# Side-chain replacements in a nanobody against a Rhodococcus PE-PPE protein

The starting design is a 117-residue nanobody modelled against a PE-PPE domain-containing protein from Rhodococcus, possibly a single domain of it. All structures and binding effects here are computed predictions, not laboratory measurements.

Target: MRIVGFSQGAAVAGDVLADLAHASDRPADLSGLLIADARTSGTGAEVVVPAALPGISPSGARAGFGDVPVATLCAAGDAVCDMVDPLSDPTGAAGRIEGYCALRQHYSTPVVDGVPFVDAMVALVEHPRTTEVRIVP

Starting nanobody: EVQLVESGGGLVQPGRSLTLSCAASGSTFGAIYNGWYRQAPGKQRELVAAIVFTKIIYADSVKGRFTISRDNAKNSIYLQMNSLRPEDTALYYCARADFGYDISFYWGQGTQVTVSS

A model of the two together, with the target as the first chain:
């Protein structure tokens, strides 16, 4: 089973992958590809944003994927998957928010490891492996 | 659907003050970014001031003269502009972003501020 998600879909796909990875009835050949995941460990907006404001209830980090191969792809400076703590770096957080729309267009054109991004995605779906890729726009 | 409505723009003499207001309708949830931007003719839109969570940032060109504030009960943000200069002449936009799993960015229509002697 291959589970692929982008942006909001990556958050849902990642939560499903984490649940399935620890399930007693785990599917055979489970793998995942998450693009711009808000729950990316250490940098996702749902991980680094504090729960200190009314109406803000971040989900936090996941329990992980165990031995399930999951690739995560994130553009450097993406406000969703590569956010900074706004209490310690408000200028950095603001810059990521301001650049969000322009940066998201780069997911269709950037090169990953010397290949076009689409070809890199196809390779990770065909040959699943655990990796964390920061795409420089 | 979130809508942002600016008001308070106008024509003023240099050294005078204006207060801009931006009222949001439709939602109060997830408003973790509130900002004022401006665009002068022939220039790119630039950040003037923002509230990022509990932190406030200002562009260097307005620091010490402008003050951003938020009133959550009125679902509104304000920009107090003191010691206005001809260089502050621009179309002023308020902006709001909600983020988490994705970013939802909302813009107002803009209010004109003209500073001329």
């Amino acid at each position: 089973m291959r589970i692929v998600g982008f942006s909001q879909g990556a958050a849902v796909a990642g939560d499903v992958l984490a649940d399935l990875a620890h399930a007693s009835d785990r599917p055979a050949d489970l793998s995942g590809l998450l693009i711009a995941d808000a729950r990316t460990s250490g940098t996702g907006a749902e991980v680094v944003v504090p729960a200190a404001l009314p109406g803000i209830s971040p989900s936090g980090a996941r329990a992980g994927f165990g031995d399930v191969p999951v690739a995560t792809l994130c553009a450097a400076g993406d406000a969703v998957c590569d956010m900074v703590d706004p209490l310690s770096d408000p200028t950095g957080a603001a810059g990521r928010i301001e650049g969000y729309c322009a940066l998201r267009q780069h997911y269709s054109t950037p090169v990953v490891d010397g290949v076009p991004f689409v070809d890199a995605m196809v390779a990770l779906v065909e040959h699943p492996r655990t990796t964390e890729v920061r795409i420089v726009p | 659907e979130v809508q942002l409505v600016e008001s308070g723009g106008g024509l003023v003499q240099p050294g005078r003050s204006l207060t801009l207001s931006c009222a949001a309708s439709g939602s109060t949830f997830g408003a973790i970014y509130n900002g004022w931007y401006r665009q002068a003719p022939g220039k790119q839109r630039e950040l003037v001031a923002a509230i990022v969570f509990t932190k406030i940032i200002y562009a260097d060109s307005v620091k010490g003269r402008f003050t951003i504030s938020r009133d959550n009960a009125k679902n509104s943000i304000y920009l107090q502009m003191n010691s206005l200069r001809p260089e502050d002449t621009a179309l002023y936009y308020c902006a709001r972003a909600d983020f988490g799993y994705d970013i939802s960015f909302y813009w107002g229509q803009g209010t004109q501020v003209t500073v001329s002697s």

Residues are numbered sequentially along each chain, not by an antibody scheme. All three of the binder's recognition loops, the CDRs, meet the target. In CDR1, I32 and Y33 rest on target I56, A94 and I97. In CDR2, F53, K55 and I57 cover a nonpolar patch that includes target V49, L53, P86 and P90. CDR3 reaches a more polar area around target Q8, E46 and R104, while the binder's framework residue Y37 hydrogen-bonds to target E98. Each trial modifies the parent sequence, meaning the best design so far.

Trial 1. Y101->G removes a CDR3 ring that lies against target Q8, A11, A38, R39 and E46 and hydrogen-bonds to target S59. Predicted binding is stronger, and the replacement is kept. Glycine only grazes target Q8, A38, E46 and V80. Elsewhere, binder I32, Y33 and V52 gain contacts with target I97, E98 and A93, respectively, while binder F99 leaves target M83 and I97. Less bulk or greater backbone freedom may let the nanobody settle better, outweighing the lost contacts.

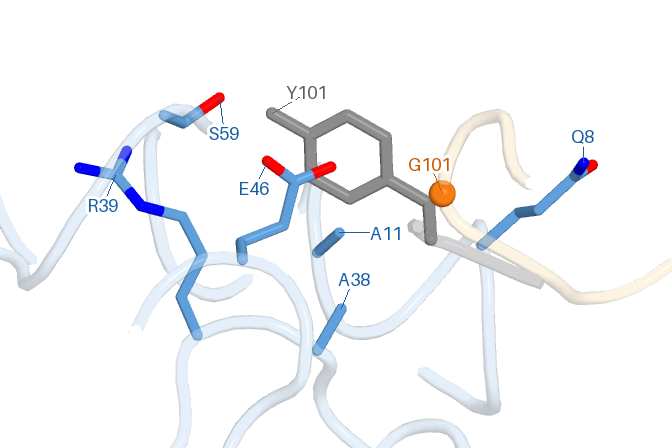
Y101->G, with the old side chain in gray, the new residue in orange, and target Q8, A11, A38, R39, E46 and S59 in blue. Each close-up shows one of several predicted models, with close polar atoms joined by dashes; the description keeps to bonds found in a majority of the models.

Trial 2. F29->S and A31->T alter CDR1, where F29 has no lasting contact and A31 brushes target L53 and I56. The modelled interface improves, and both replacements join the parent sequence. S29 lightly meets target P54 and G55, T31 stays near target L53, and binder G30 between them gains a backbone-to-backbone hydrogen bond with target P54. A repositioned loop could explain the gain, but neither replacement can be credited separately.

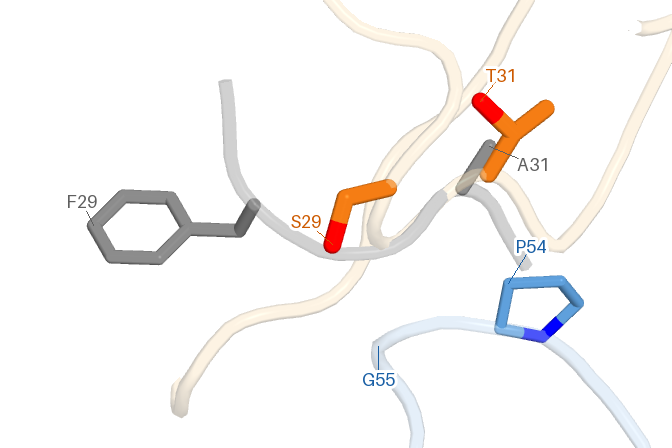
F29->S and A31->T, with target P54 and G55.

Trial 3. G101->T puts a branched side chain where glycine skims target Q8, A38, E46 and V80. Computed binding goes down, so glycine stays. Threonine contacts and hydrogen-bonds to target Q8, but binder D102 stops packing against that residue, and binder F99 loses target E46. The new bond seems to come at the expense of its neighbours' fit.

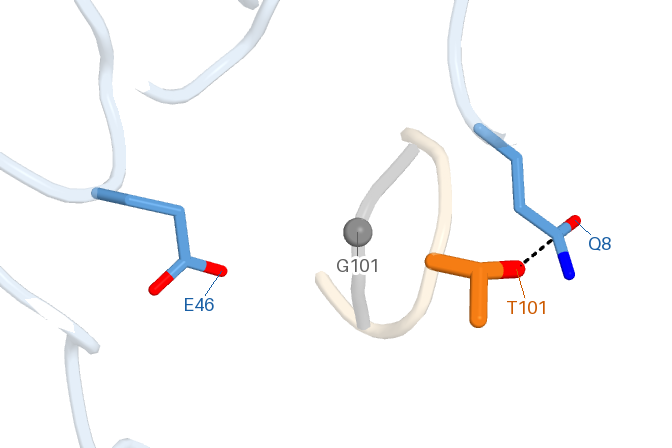
G101->T, with target Q8 and E46.

Trial 4. A97->W enlarges a CDR3 residue that just reaches target I97. The replacement is predicted to be harmful and is dropped. Tryptophan lies against target A79, M83, I97 and Y100, while binder I32 trades target I56 and I97 for V49, and binder D102 loses its packing with target Q8. The ring suits such nonpolar neighbours chemically, but probably displaces contacts already in place.

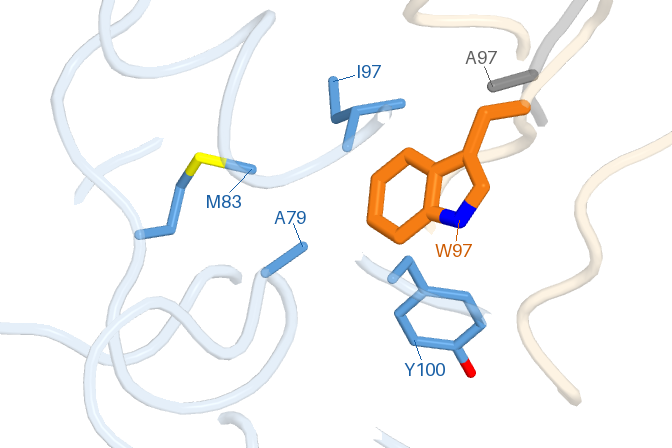
A97->W among target A79, M83, I97 and Y100.

Trial 5. G101->T is combined with D102->W. The glycine makes only light contacts, whereas the aspartate touches target Q8, hydrogen-bonds to target Y100 and forms a salt bridge with target R104. The calculation disfavors the pair, and neither is kept. Both new residues rest against target Q8, and the aspartate's polar links are gone. That loss may matter, but G101->T is unfavorable alone, so the tryptophan's share is unknown.

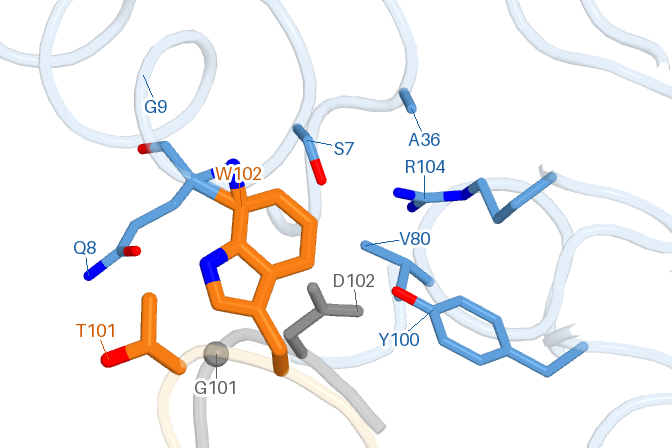
G101->T and D102->W, with target residues including S7, Q8, Y100 and R104.

Trial 6. V52->E changes a CDR2 valine seated on target A93 and A94, while G100->H changes a CDR3 glycine at the edge of target Q8. Predicted binding is far weaker, and the parent sequence stands. The nanobody can no longer be placed reliably, so there are no new contacts to interpret. Burying a charge against two alanines is a plausible cost, although the replacements are not tested separately.

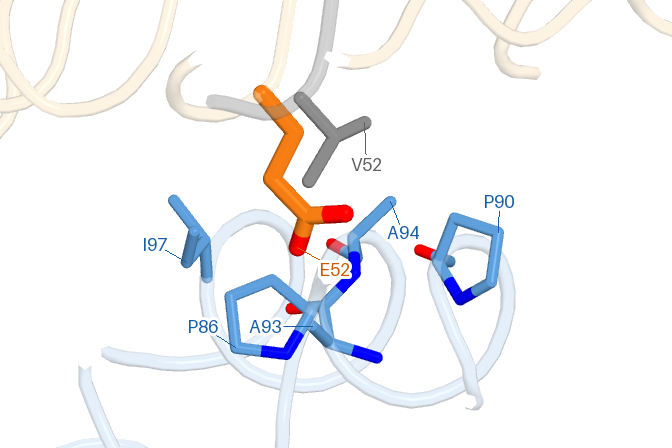
V52->E, with target P86, P90, A93, A94 and I97.

Trial 7. G101->K introduces a long, positively charged side chain where glycine lightly touches target Q8, A38, E46 and V80. The modelled interface deteriorates, and lysine is discarded. It leans on target Q8 without forming a salt bridge to target E46. Since tyrosine and threonine also fare worse than glycine, the position probably needs smallness or flexibility.

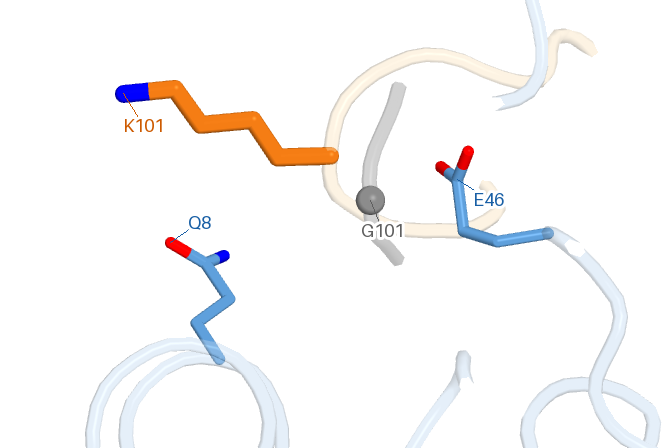
G101->K, with target Q8 and E46.

Trial 8. I57->Y replaces a CDR2 isoleucine resting on target P90. Computed binding goes down sharply, so isoleucine remains. Tyrosine finds no stable partner, although binder V52 now reaches target P90 and binder F53 adds target A52 and I56. The longer, rigid ring apparently cannot reproduce the isoleucine's fit against the proline.

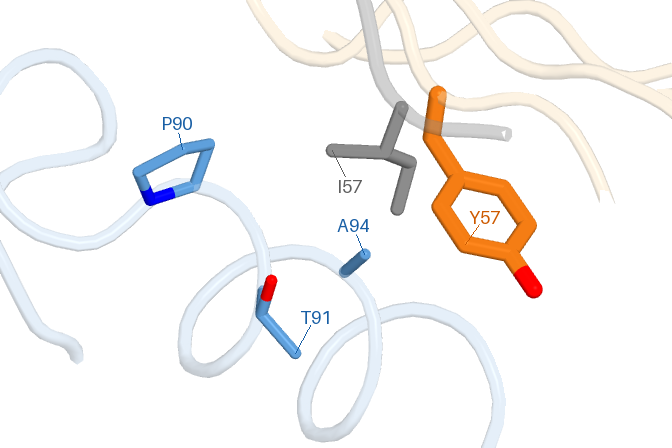
I57->Y, with target P90, T91 and A94.

Trial 9. G100->T adds a small polar side chain to a binder residue that only brushes target Q8. The replacement is predicted to be harmless but brings no clear gain, and it is not adopted. Threonine keeps the same faint contact, while binder F99 loses target I56. Unlike its neighbour at 101, this position seems to have room for a side chain.

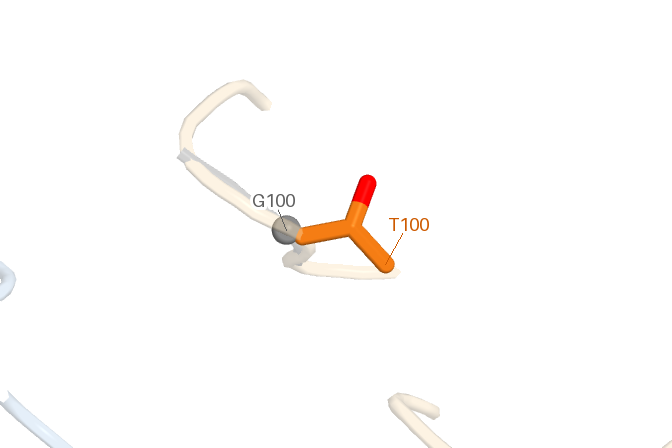
G100->T, with no target residue close enough to be drawn.

Trial 10. G100->L puts a larger, nonpolar side chain at the same site beside target Q8. Predicted binding is about the same, and the parent sequence keeps glycine. Leucine merely skims target Q8 and G55, probably burying too little surface to contribute.

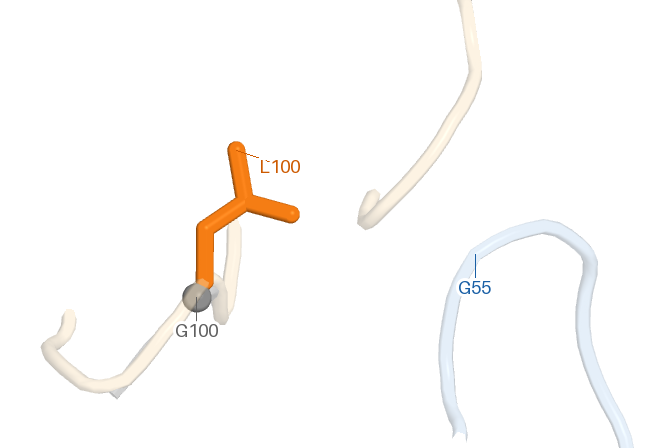
G100->L, with target G55.

Trial 11. F99->Y adds a hydroxyl to a CDR3 ring lying against target A45, E46 and I56. The calculation favors the replacement, which is carried forward. Tyrosine preserves those contacts and hydrogen-bonds to target E46, though binder D102 loses its salt bridge with target R104. The likely benefit is a hydrogen-bond donor placed beside an acidic residue with little change in shape.

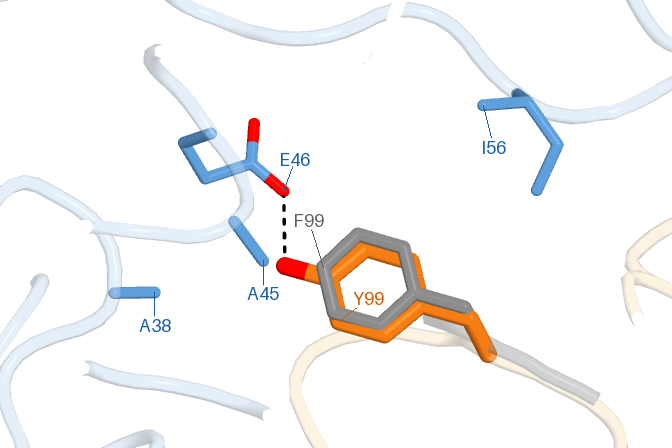
F99->Y, with target A38, A45, E46 and I56.

Trial 12. Y99->F and G101->Y restore the starting CDR3. In the parent sequence, Y99 hydrogen-bonds to target E46 and G101 grazes target Q8 and V80. The modelled interface deteriorates greatly, and both replacements are rejected. Phenylalanine retains the ring contacts without the hydrogen bond, and Y101 meets target Q8 and A11. Trials 1 and 11 suggest that both reversals contribute to the loss.

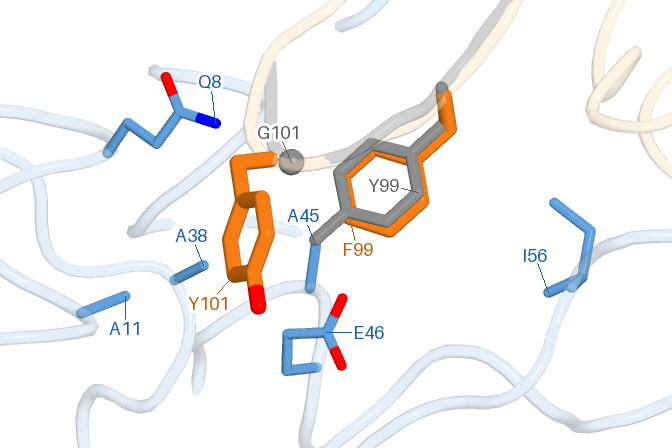
Y99->F and G101->Y, with target Q8, A11, A38, A45, E46 and I56.

Trial 13. A97->Q and G100->L enlarge CDR3 residues that lightly touch target I97 and Q8, respectively. The pair is predicted to be very harmful and is set aside. Glutamine presses against target I97 and leucine stays marginal, while binder Y99 loses target A45 and binder F53 gains target P50 and I56. Because G100->L is harmless in an earlier parent sequence, glutamine is the likelier cause. As with tryptophan, crowding at binder position 97 may be the problem.

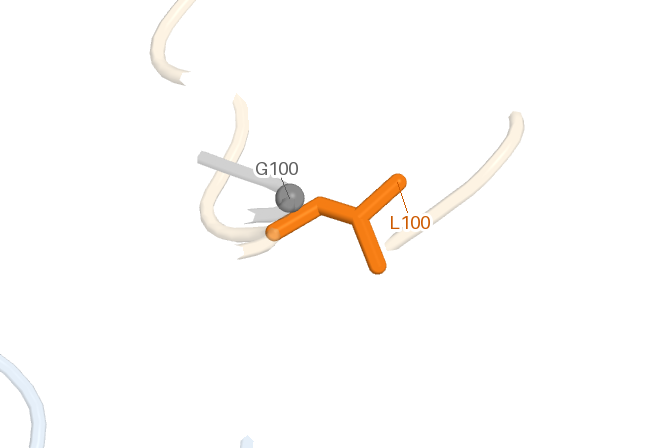
G100->L, with no target residue near enough to appear.

Trial 14. G30->F replaces the CDR1 glycine whose backbone bonds to target P54, and I103->F replaces a CDR3 residue seated on target A79 and Y100. Predicted binding is weaker, so neither is retained. F30 contacts target G55 and I56 but lacks the backbone bond, F103 adds target V80, and binder Y99 loses target I56. The missing bond may outweigh the added packing, though the two effects cannot be separated.

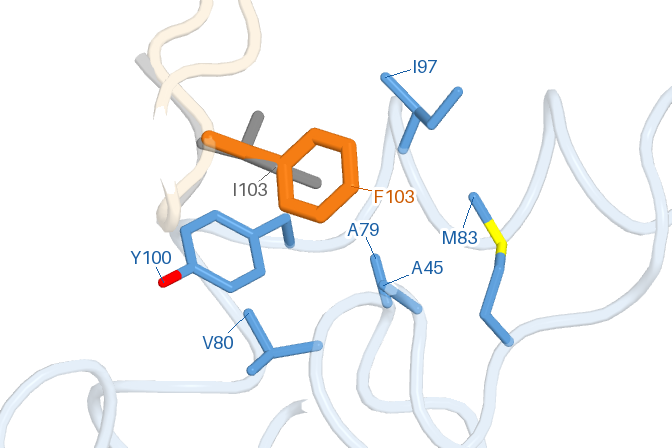
I103->F, with target A45, A79, V80, M83, I97 and Y100.

Trial 15. V52->Y puts an aromatic ring where valine meets target A93 and A94. Computed binding goes down steeply, and valine stays. The model gives no dependable arrangement of the complex, so contacts cannot explain the result. The space against this target helix may simply be too tight for tyrosine.

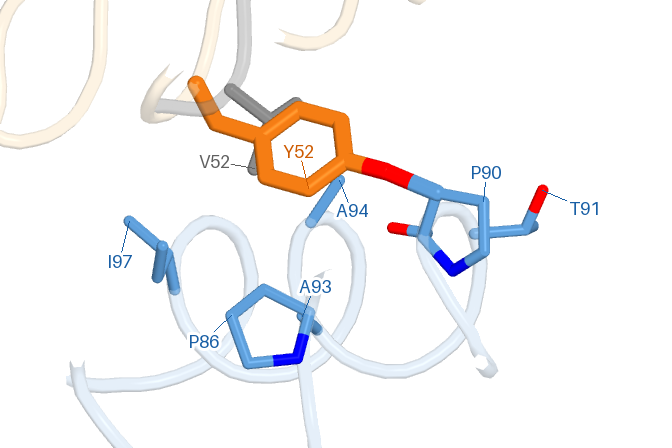
V52->Y, with target P86, P90, T91, A93, A94 and I97.

Trial 16. V52->Q and F53->L change CDR2 neighbours, the valine on target A93 and A94 and the phenylalanine on target V49, L53 and P86. The calculation strongly disfavors the pair, leaving the parent sequence unchanged. Glutamine hydrogen-bonds to the backbone of target A94, and leucine spreads across target P50, A52, L53, P86 and L87. However, binder G30 loses its bond to target P54, and binder Y99 leaves target I56. The local gains may shift the other loops out of place, but neither replacement is isolated as the cause.

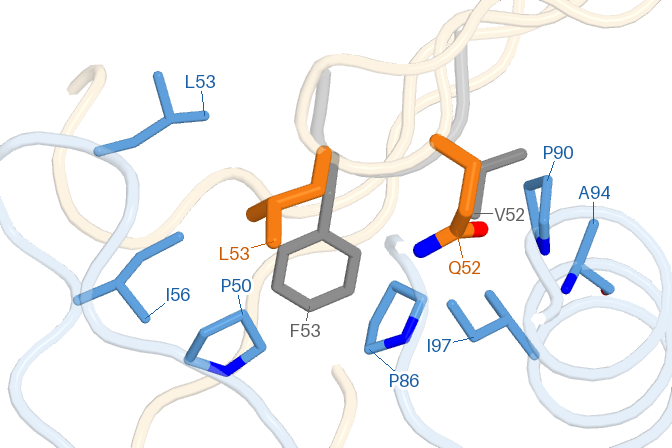
V52->Q and F53->L, with target P50, L53, I56, P86, P90, A94 and I97.

The best design overall comes from trial 11. It carries F29->S, A31->T, F99->Y and Y101->G, its interface is modelled with confidence, and the calculation strongly favors it over the start.

Final nanobody: EVQLVESGGGLVQPGRSLTLSCAASGSTSGTIYNGWYRQAPGKQRELVAAIVFTKIIYADSVKGRFTISRDNAKNSIYLQMNSLRPEDTALYYCARADYGGDISFYWGQGTQVTVSS

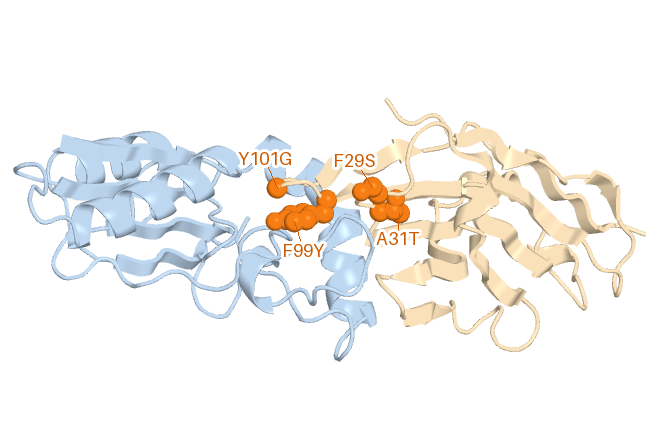
The final complex, with the target in pale blue, the binder in pale orange and the side chains that differ from the start as orange spheres.

Against this target, the predictions favor closely fitted nonpolar contacts supported by well-placed hydrogen bonds. In CDR2, that means compact aliphatic side chains, with V52 on target A93 and A94 and I57 on target P90. Beside them, binder F53 covers target V49, L53 and P86, and binder K55 lies along target L87 and P90. Binder I32, Y33 and F105 gather around target I97, and binder I103 meets target A79 and Y100, although none of these surrounding residues is varied alone.

Among polar contacts, the clearest predicted preference is tyrosine at binder position 99, bonded to target E46. The favored design also bonds binder Y37 to target E98, binder D102 to target Q8, and the backbone of binder G30, flanked by S29 and T31, to target P54.

The predictions favor glycine at binder position 101 and alanine at 97, while position 100 accepts threonine or leucine without benefit. They argue against bulk at 97 and 101, against tyrosine at 52 or 57, and, less certainly, against long polar side chains at 52. On this surface, extra local contacts tend to be disfavored when they cost the binder its fit elsewhere.